Biochemist: The target is phloem protein 2 from Pentapetalae, possibly just one domain of it: MAELLNVCWLDVHGRFDMSKLSLGMTYEVAFVILIRSSGYGWQIPVNFRLTLSDGTKQEHKENLMEKPRGDWIEIKAGELSTSKHKEGEMEVYMFEHGGHWKSGLVLKGVLIRPKN

The starting design is a 93-residue minibinder: NKKSKRPPEILRRHLKIRAPVEILEKKSDGKYKVKAFAPLRFWDDNGKASDFDGPANIDPKTRKKKGGVFEVELDEDDNLVIEIPQKDKVLNQ

Predicted complex (target, then binder):
């Protein structure tokens, strides 16, 4: 796990080899995070993006200030389908580049979970 | 004799954190002498904590620099890349 103790330029990403997944599935992709009760700066929306191997993107913003603190939460970045193929890499991003200070975000990882 | 057909969940833990840097010098070996601020804490699977003692440590409690200047590679966007030192985990169904 990693805790971002103090950051003004939030940029977390991962790449995942889709060949490790099963064919014919829909997977949910979510960041698993904890926001400490003492944390601050989360009133500015944070971007979440899933980029698939074909270049298509799923992106939205989340107001993390509205989320429960002190407990692990899942923030959906997007979904991917392995119905046709599972070649190449997907990329998943959590970022906010606005330059205001943010504190107390703990990153457990990115959960890739079958939905069906 | 019946097997479970549900695929496992995967927890991707080997993630990357990017941090912007102040480039002080571009060296002939392709590395950069930089100043950066990336106060991070890691936990291993045993719950042992360590602070990132990498290229640009500022003590978050005191706000004092711990060394300030480092020689590093940068990515294509001139960012410092910090890898989270944990392997992915396959979760049982």
């Amino acid at each position: 796990m990693a805790e971002l103790l103090n950051v003004c330029w939030l940029d977390v990403h991962g790449r995942f080899d889709m060949s490790k997944l099963s064919l014919g599935m829909t997977y949910e992709v979510a960041f698993v995070i904890l926001i400490r009760s003492s944390g601050y700066g989360w009133q500015i929306p944070v971007n979440f993006r899933l980029t698939l191997s074909d270049g298509t993107k799923q992106e939205h913003k989340e107001n993390l200030m509205e989320k429960p603190r002190g407990d692990w939460i899942e923030i959906k970045a997007g979904e991917l389908s392995t119905s046709k193929h599972k070649e190449g890499e997907m990329e998943v991003y959590m970022f906010e580049h606005g330059g205001h200070w943010k504190s107390g975000l703990v990153l457990k990882g990115v959960l890739i979970r079958p939905k069906n | 004799n019946k097997k479970s057909k549900r695929p496992p969940e995967i927890l991707r833990r080997h993630l990357k954190i990017r941090a912007p840097v102040e480039i002080l010098e571009k060296k002939s070996d392709g590395k950069y002498k930089v100043k950066a601020f990336a106060p991070l804490r890691f936990w291993d699977d045993n719950g042992k904590a360590s602070d990132f003692d990498g290229p640009a440590n500022i003590d978050p409690k005191t706000r004092k620099k711990k060394g300030g200047v480092f020689e590093v590679e940068l990515d294509e966007d001139d960012n410092l890349v910090i890898e989270i030192p944990q392997k992915d985990k396959v979760l049982n169904q």

How does it sit?

Structural biologist: Mainly by pairing strands. Binder Ile10 and Arg12 hydrogen-bond to the backbone of target Ile112 and Val110, and binder Lys16 and Arg18 to target His13 and Asp11. Binder Pro39, Arg41 and Trp43 pair with target Leu5, Glu3 and Met1. Every structure here is computed, and every verdict on binding comes from a prediction rather than a measurement.

Biochemist: What happens if the binder takes Pro7 to Thr, Leu15 to His, Ala19 to Ile and Trp43 to Val?

Structural biologist: It ranks far lower, with no reliable placement on the target. Binder Pro7 originally touches target Met25 and Pro114, Leu15 lies against target Leu107 and Val110, and Trp43 covers target Met1. Disturbing these nonpolar contacts together may be too costly.

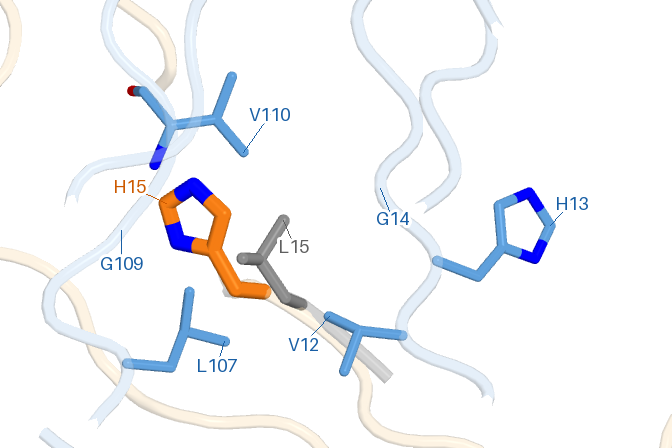
Leu15 to His near target Val12, Leu107 and Val110, with the old side chain gray, the new one orange and target residues blue. The close-ups each come from a single predicted structure, whose polar contacts are dashed; a bond that most other predictions lack is treated as absent in the text.

Biochemist: And Lys16 to Gln, Arg18 to Asn, Arg41 to Tyr and Pro60 to Thr?

Structural biologist: That design is far inferior by the score, and its pose is uncertain. Three of these positions pair with target strands, and Asn cannot reproduce binder Arg18's salt bridge to target Asp11, which may contribute.

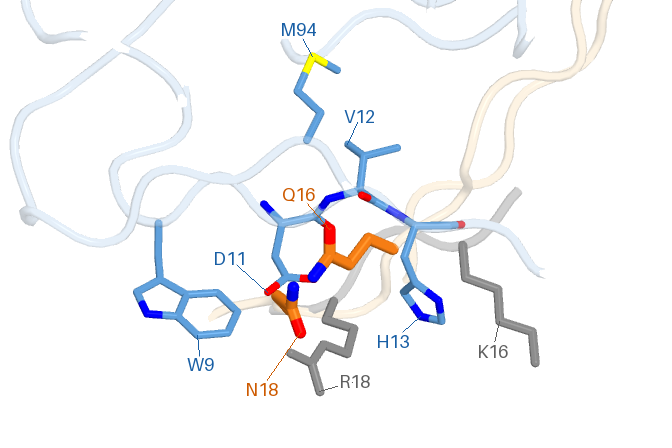
Lys16 to Gln and Arg18 to Asn, laid onto the earlier pose, near target Asp11 and His13.

Biochemist: What about Ile10 to Leu with Arg41 to Met?

Structural biologist: It scores far below the start, without a dependable pose. Binder Ile10 normally rests on target Phe16, and Arg41 on target Leu5. Both replacements could make nonpolar contacts, so the cause is unclear.

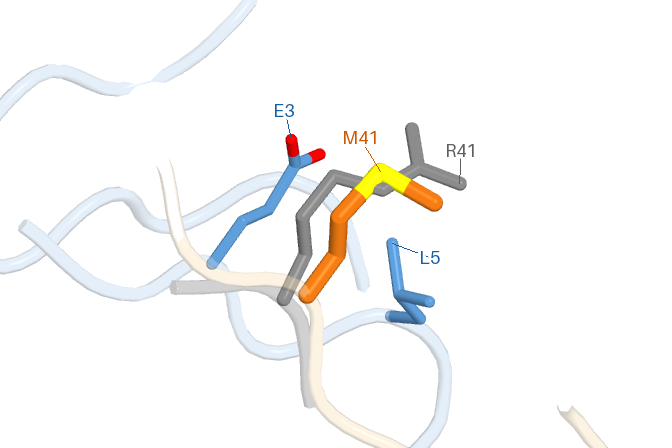
Arg41 to Met beside target Glu3 and Leu5.

Biochemist: Suppose we take Leu15 to Glu, Lys16 to Tyr, Arg18 to Glu and Phe37 to Tyr.

Structural biologist: The modelled interface deteriorates sharply, leaving no trustworthy arrangement. In the starting pose, binder Glu15 would bring charge to a hydrophobic patch and Glu18 would face acidic target Asp11. Either could hurt.

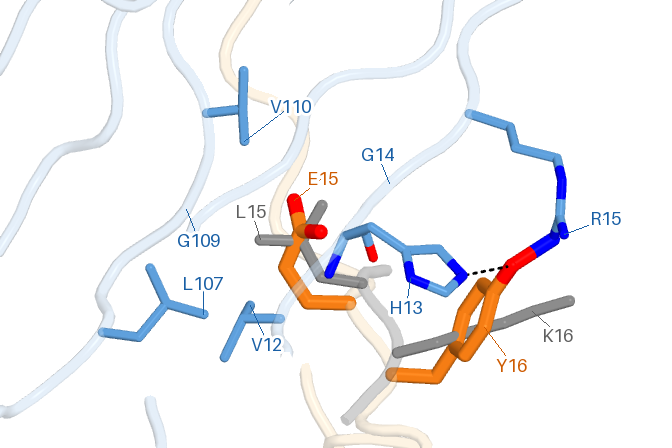
Leu15 to Glu and Lys16 to Tyr near target Val12, His13, Arg15 and Val110.

Biochemist: How do Ile17 to Arg and Leu40 to Arg fare?

Structural biologist: The design is expected to be a much weaker binder, and no convincing pose emerges. Binder Ile17 grazes target Val12, while Leu40 sits on target Leu4. These nonpolar surroundings probably accommodate charges poorly.

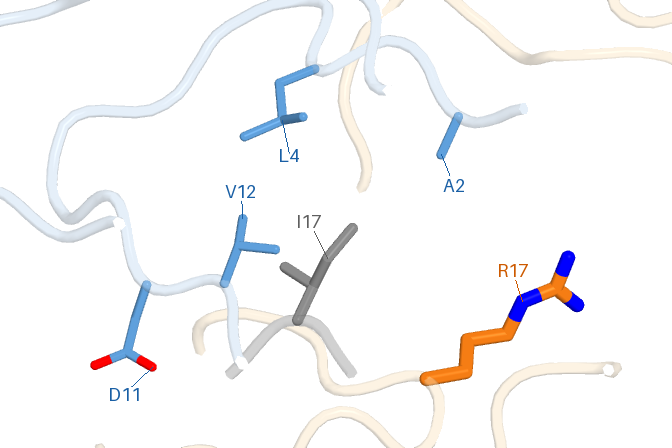
Ile17 to Arg, laid onto the earlier pose, near target Ala2, Leu4, Asp11 and Val12.

Biochemist: What of Arg12 to Leu with Phe42 to Tyr?

Structural biologist: It ranks higher and becomes the best design so far. Binder Leu12 gives up arginine's hydrogen bond to the backbone of target Arg15, keeps the pairing with target Val110, and adds packing against target Phe16 and Ile112. Binder Tyr42 touches target Ala2, as Phe did. The added hydrophobic contact is the likelier cause, though the substitutions come together.

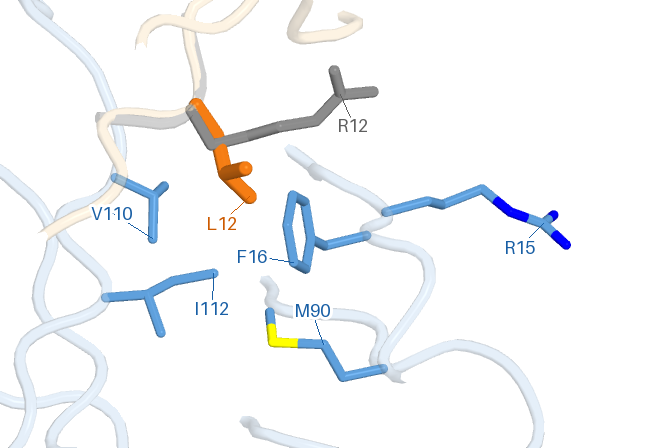
Arg12 to Leu among target Phe16, Val110 and Ile112.

Biochemist: Building on that, what about Pro20 to Leu, Phe37 to Trp, Arg41 to Gln and Leu91 to Val?

Structural biologist: It scores below the best design so far. Binder Leu20 still meets target Trp9, and Gln41 still pairs with target Glu3. But binder Trp37 only brushes target Trp101, where Phe packs properly, and Val91 loses a faint contact with target Leu111. Looser packing may be responsible.

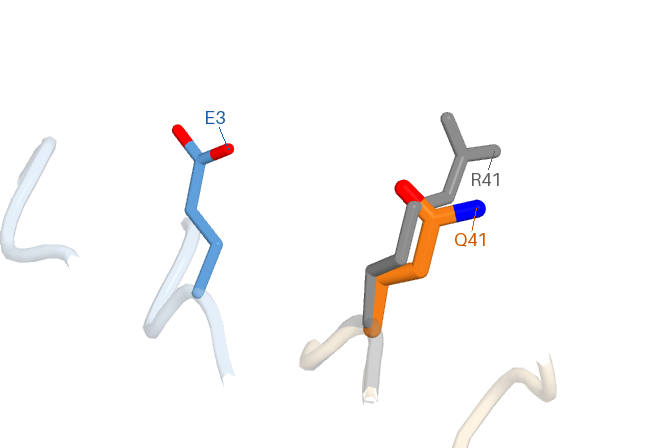
Arg41 to Gln beside target Glu3.

Biochemist: And Phe37 to Leu with Asn79 to Asp?

Structural biologist: This design ranks lower. Binder position 79 stays marginally in touch with target Trp9, while Leu37 largely loses hold of target Trp101. In this setting the smaller side chain may not reach far enough.

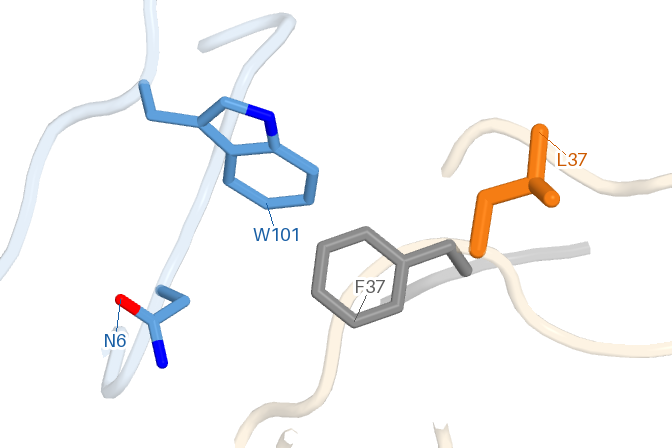
Phe37 to Leu near target Asn6 and Trp101.

Biochemist: What do Arg6 to Leu and Pro39 to Ser give?

Structural biologist: The modelled interface improves, so both carry forward. Binder Leu6 trades a hydrogen bond and packing at target Pro114 for contact with target Asn116. Binder Ser39 keeps the backbone bond to target Leu5 and adds one to target Asn6, while binder Phe37 gains one to target Cys8. Unlike proline, serine has a backbone NH to donate, which plausibly extends the strand pairing.

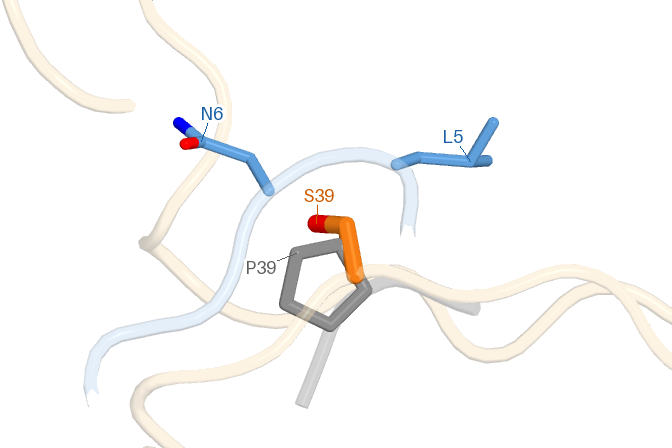
Pro39 to Ser alongside target Leu5 and Asn6.

Biochemist: From there, how about Leu40 to Tyr and Arg41 to Gly?

Structural biologist: The result is far inferior by the score. Binder Tyr40 reaches target Val7 as well as Leu4, and Gly41 still pairs with target Glu3, but binder Phe37 loses target Cys8 and Trp101. The bulky ring or the flexible glycine may unsettle the strand.

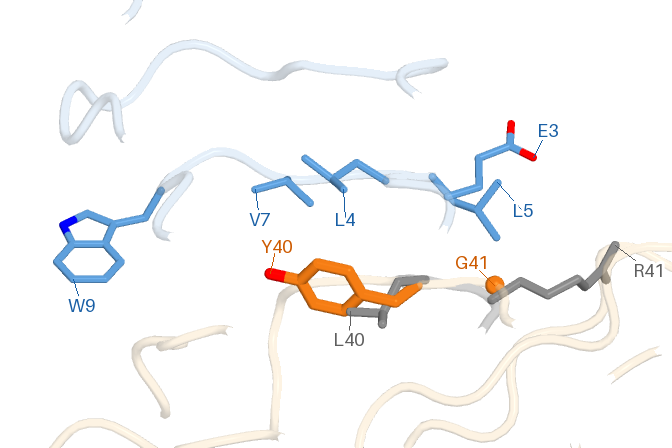
Leu40 to Tyr and Arg41 to Gly along target Glu3, Leu4, Leu5 and Val7.

Biochemist: What about Ser39 to Lys with Pro55 to Leu?

Structural biologist: It ranks about level, so neither is kept. Binder Lys39 preserves serine's backbone bonds and packs against target Leu5. Binder Leu55 newly reaches target Asn6 and Trp101, but Phe37 lets go of target Cys8 and Trp101. The gains and losses seem to cancel.

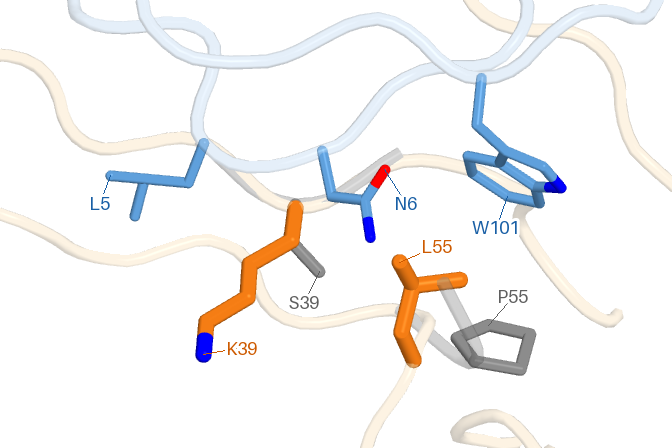
Ser39 to Lys and Pro55 to Leu near target Leu5, Asn6 and Trp101.

Biochemist: And Asn79 to Asp with Lys87 to Glu?

Structural biologist: The score is essentially unchanged, and the best design so far stands. Binder Asp79 lies against target Trp9 just as Asn does, and position 87 has no steady contact either way.

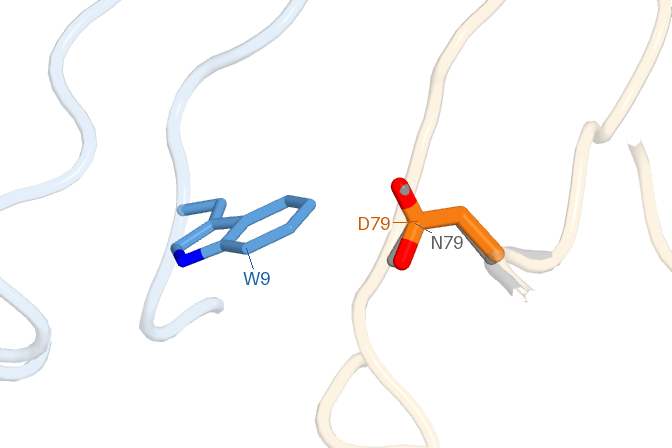
Asn79 to Asp beside target Trp9.

Biochemist: Where do Leu12 to Gln and Pro20 to Thr lead?

Structural biologist: To a much lower ranking and no reliable pose. Binder Gln12 would put a polar amide against target Phe16, Val110 and Ile112, probably a poor match. Replacing binder Pro20, which rests on target Trp9, may also matter.

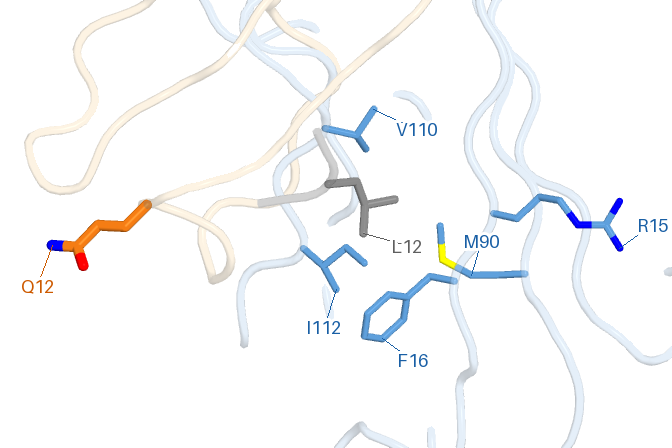
Leu12 to Gln, laid onto the earlier pose, near target Phe16, Val110 and Ile112.

Biochemist: Consider Leu11 to Phe, Arg13 to Gln, Ile17 to His and Asn79 to Tyr.

Structural biologist: That is expected to be a far weaker binder. Binder Phe11 extends onto target Lys108 and Leu111, and His17 hydrogen-bonds to the backbone of target Trp9. However, binder position 17 leaves target Leu4, Tyr79 leaves target Trp9, and Leu12 slips off target Ile112. The new contacts apparently do not compensate.

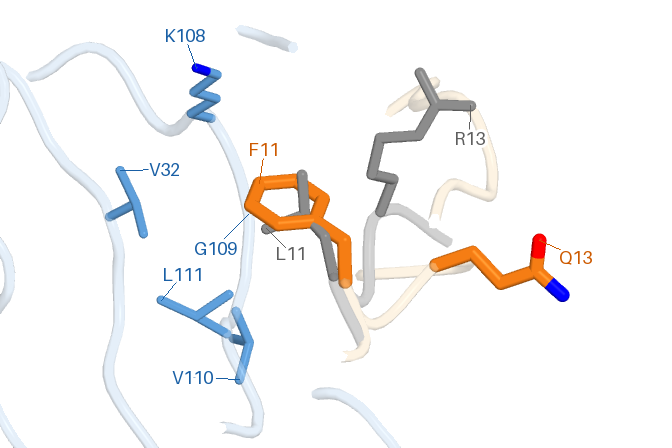
Leu11 to Phe and Arg13 to Gln near target Lys108, Gly109, Val110 and Leu111.

Biochemist: How does Lys2 to Asp with Gln86 to Trp compare?

Structural biologist: It scores below the best design so far. Binder position 2 has no steady contact, but Gln86 hydrogen-bonds to the backbone of target Met1, which Trp only skims. Losing that bond is a plausible cause.

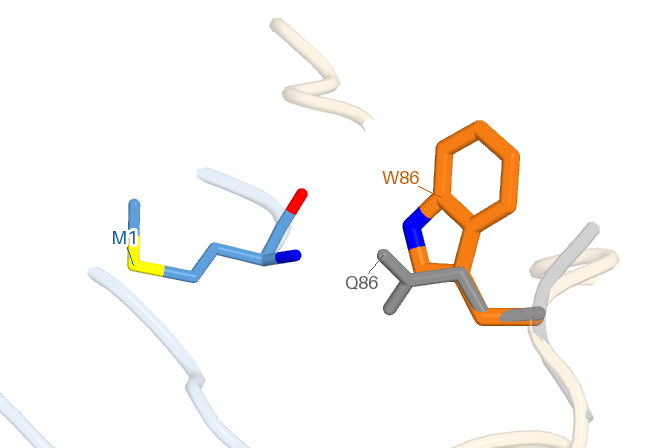
Gln86 to Trp beside target Met1.

Biochemist: What about Phe37 to Leu, Ser39 to Lys, Pro60 to Val and Gly67 to Val?

Structural biologist: This is superior by the score and becomes the best design so far. Binder Leu37 now holds target Cys8 and Trp101 as Phe did, perhaps helped by the extended pairing. Binder Lys39 keeps its backbone bonds and packs on target Asn6, and Pro20 gains target Cys8. Neither valine makes steady target contact, and no substitution can be credited alone.

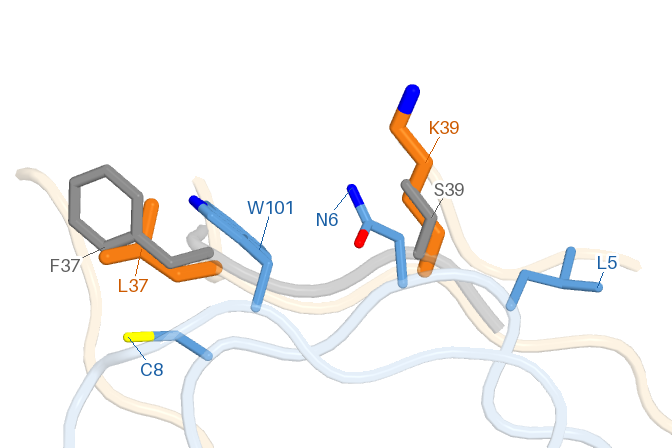
Ser39 to Lys and Phe37 to Leu near target Leu5, Asn6, Cys8 and Trp101.

Biochemist: From that design, what about Leu12 to Gln, Asp29 to Asn, Leu37 to Phe and Lys39 to Pro?

Structural biologist: The modelled interface deteriorates greatly. Binder Gln12 bonds to the backbone of target Arg15 but loses target Phe16 and Ile112. With Pro39 and Phe37, the backbone bonds to target Asn6 and Cys8 disappear. Both earlier gains are undone, which probably explains the drop.

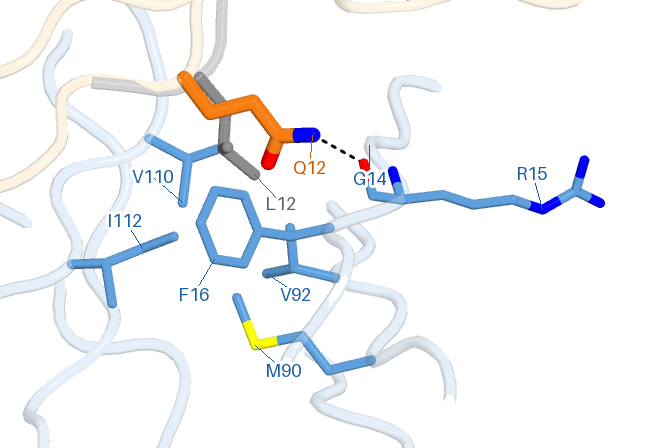
Leu12 to Gln near target Gly14, Arg15, Phe16, Val110 and Ile112.

Biochemist: And Lys5 to Arg with Leu15 to Val?

Structural biologist: It scores about the same and is not kept. Binder position 5 stays clear of the target. Binder Val15 retains target Val12 but loses Leu107, Gly109 and Val110, suggesting that a smaller nonpolar residue can suffice.

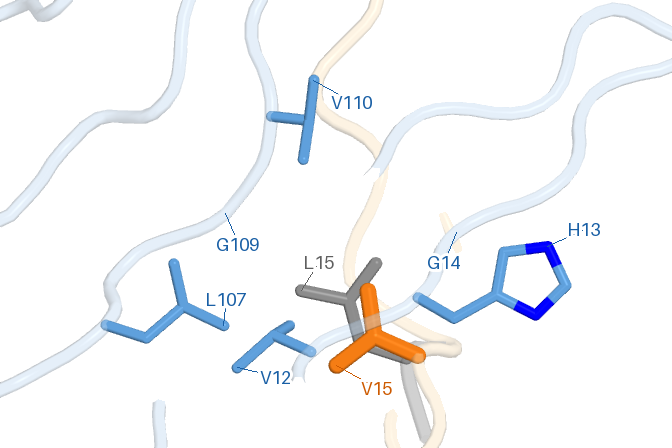
Leu15 to Val near target Val12, Leu107, Gly109 and Val110.

Biochemist: Which design is best overall?

Structural biologist: The one carrying Leu6, Leu12, Leu37, Lys39, Tyr42, Val60 and Val67, which ranks far above the start with a confidently predicted interface: NKKSKLPPEILLRHLKIRAPVEILEKKSDGKYKVKALAKLRYWDDNGKASDFDGPANIDVKTRKKKVGVFEVELDEDDNLVIEIPQKDKVLNQ

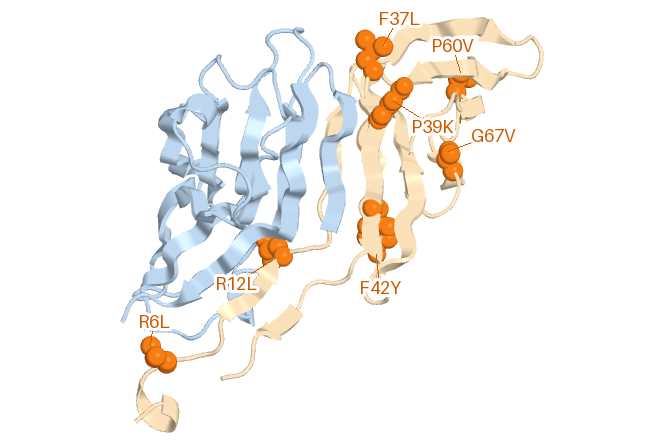
The final complex, with the target pale blue, the binder pale orange and side chains differing from the start as orange spheres.

Biochemist: So what does this target want from a binder?

Structural biologist: The predictions favor backbone pairing supported by hydrophobic packing. Binder positions 10, 12, 16, 18, 37, 39, 41 and 43 carry the pairing. They favor Leu at 12, against target Phe16, Val110 and Ile112, and a residue with a backbone NH at 39, such as Ser or Lys. Position 37 can be Phe or Leu, provided it reaches target Trp101, and 15 can be Leu or Val.

The best design also retains binder Ile10, Ile17 and Leu40 on nonpolar target residues, Arg18 by target Asp11, Arg41 by target Leu5, and Trp43 and Gln86 at target Met1. Since substitutions come in groups, each preference is an inference. The predictions argue against Gln at 12, Pro at 39, and charged or polar replacements at 15, 17 and 40.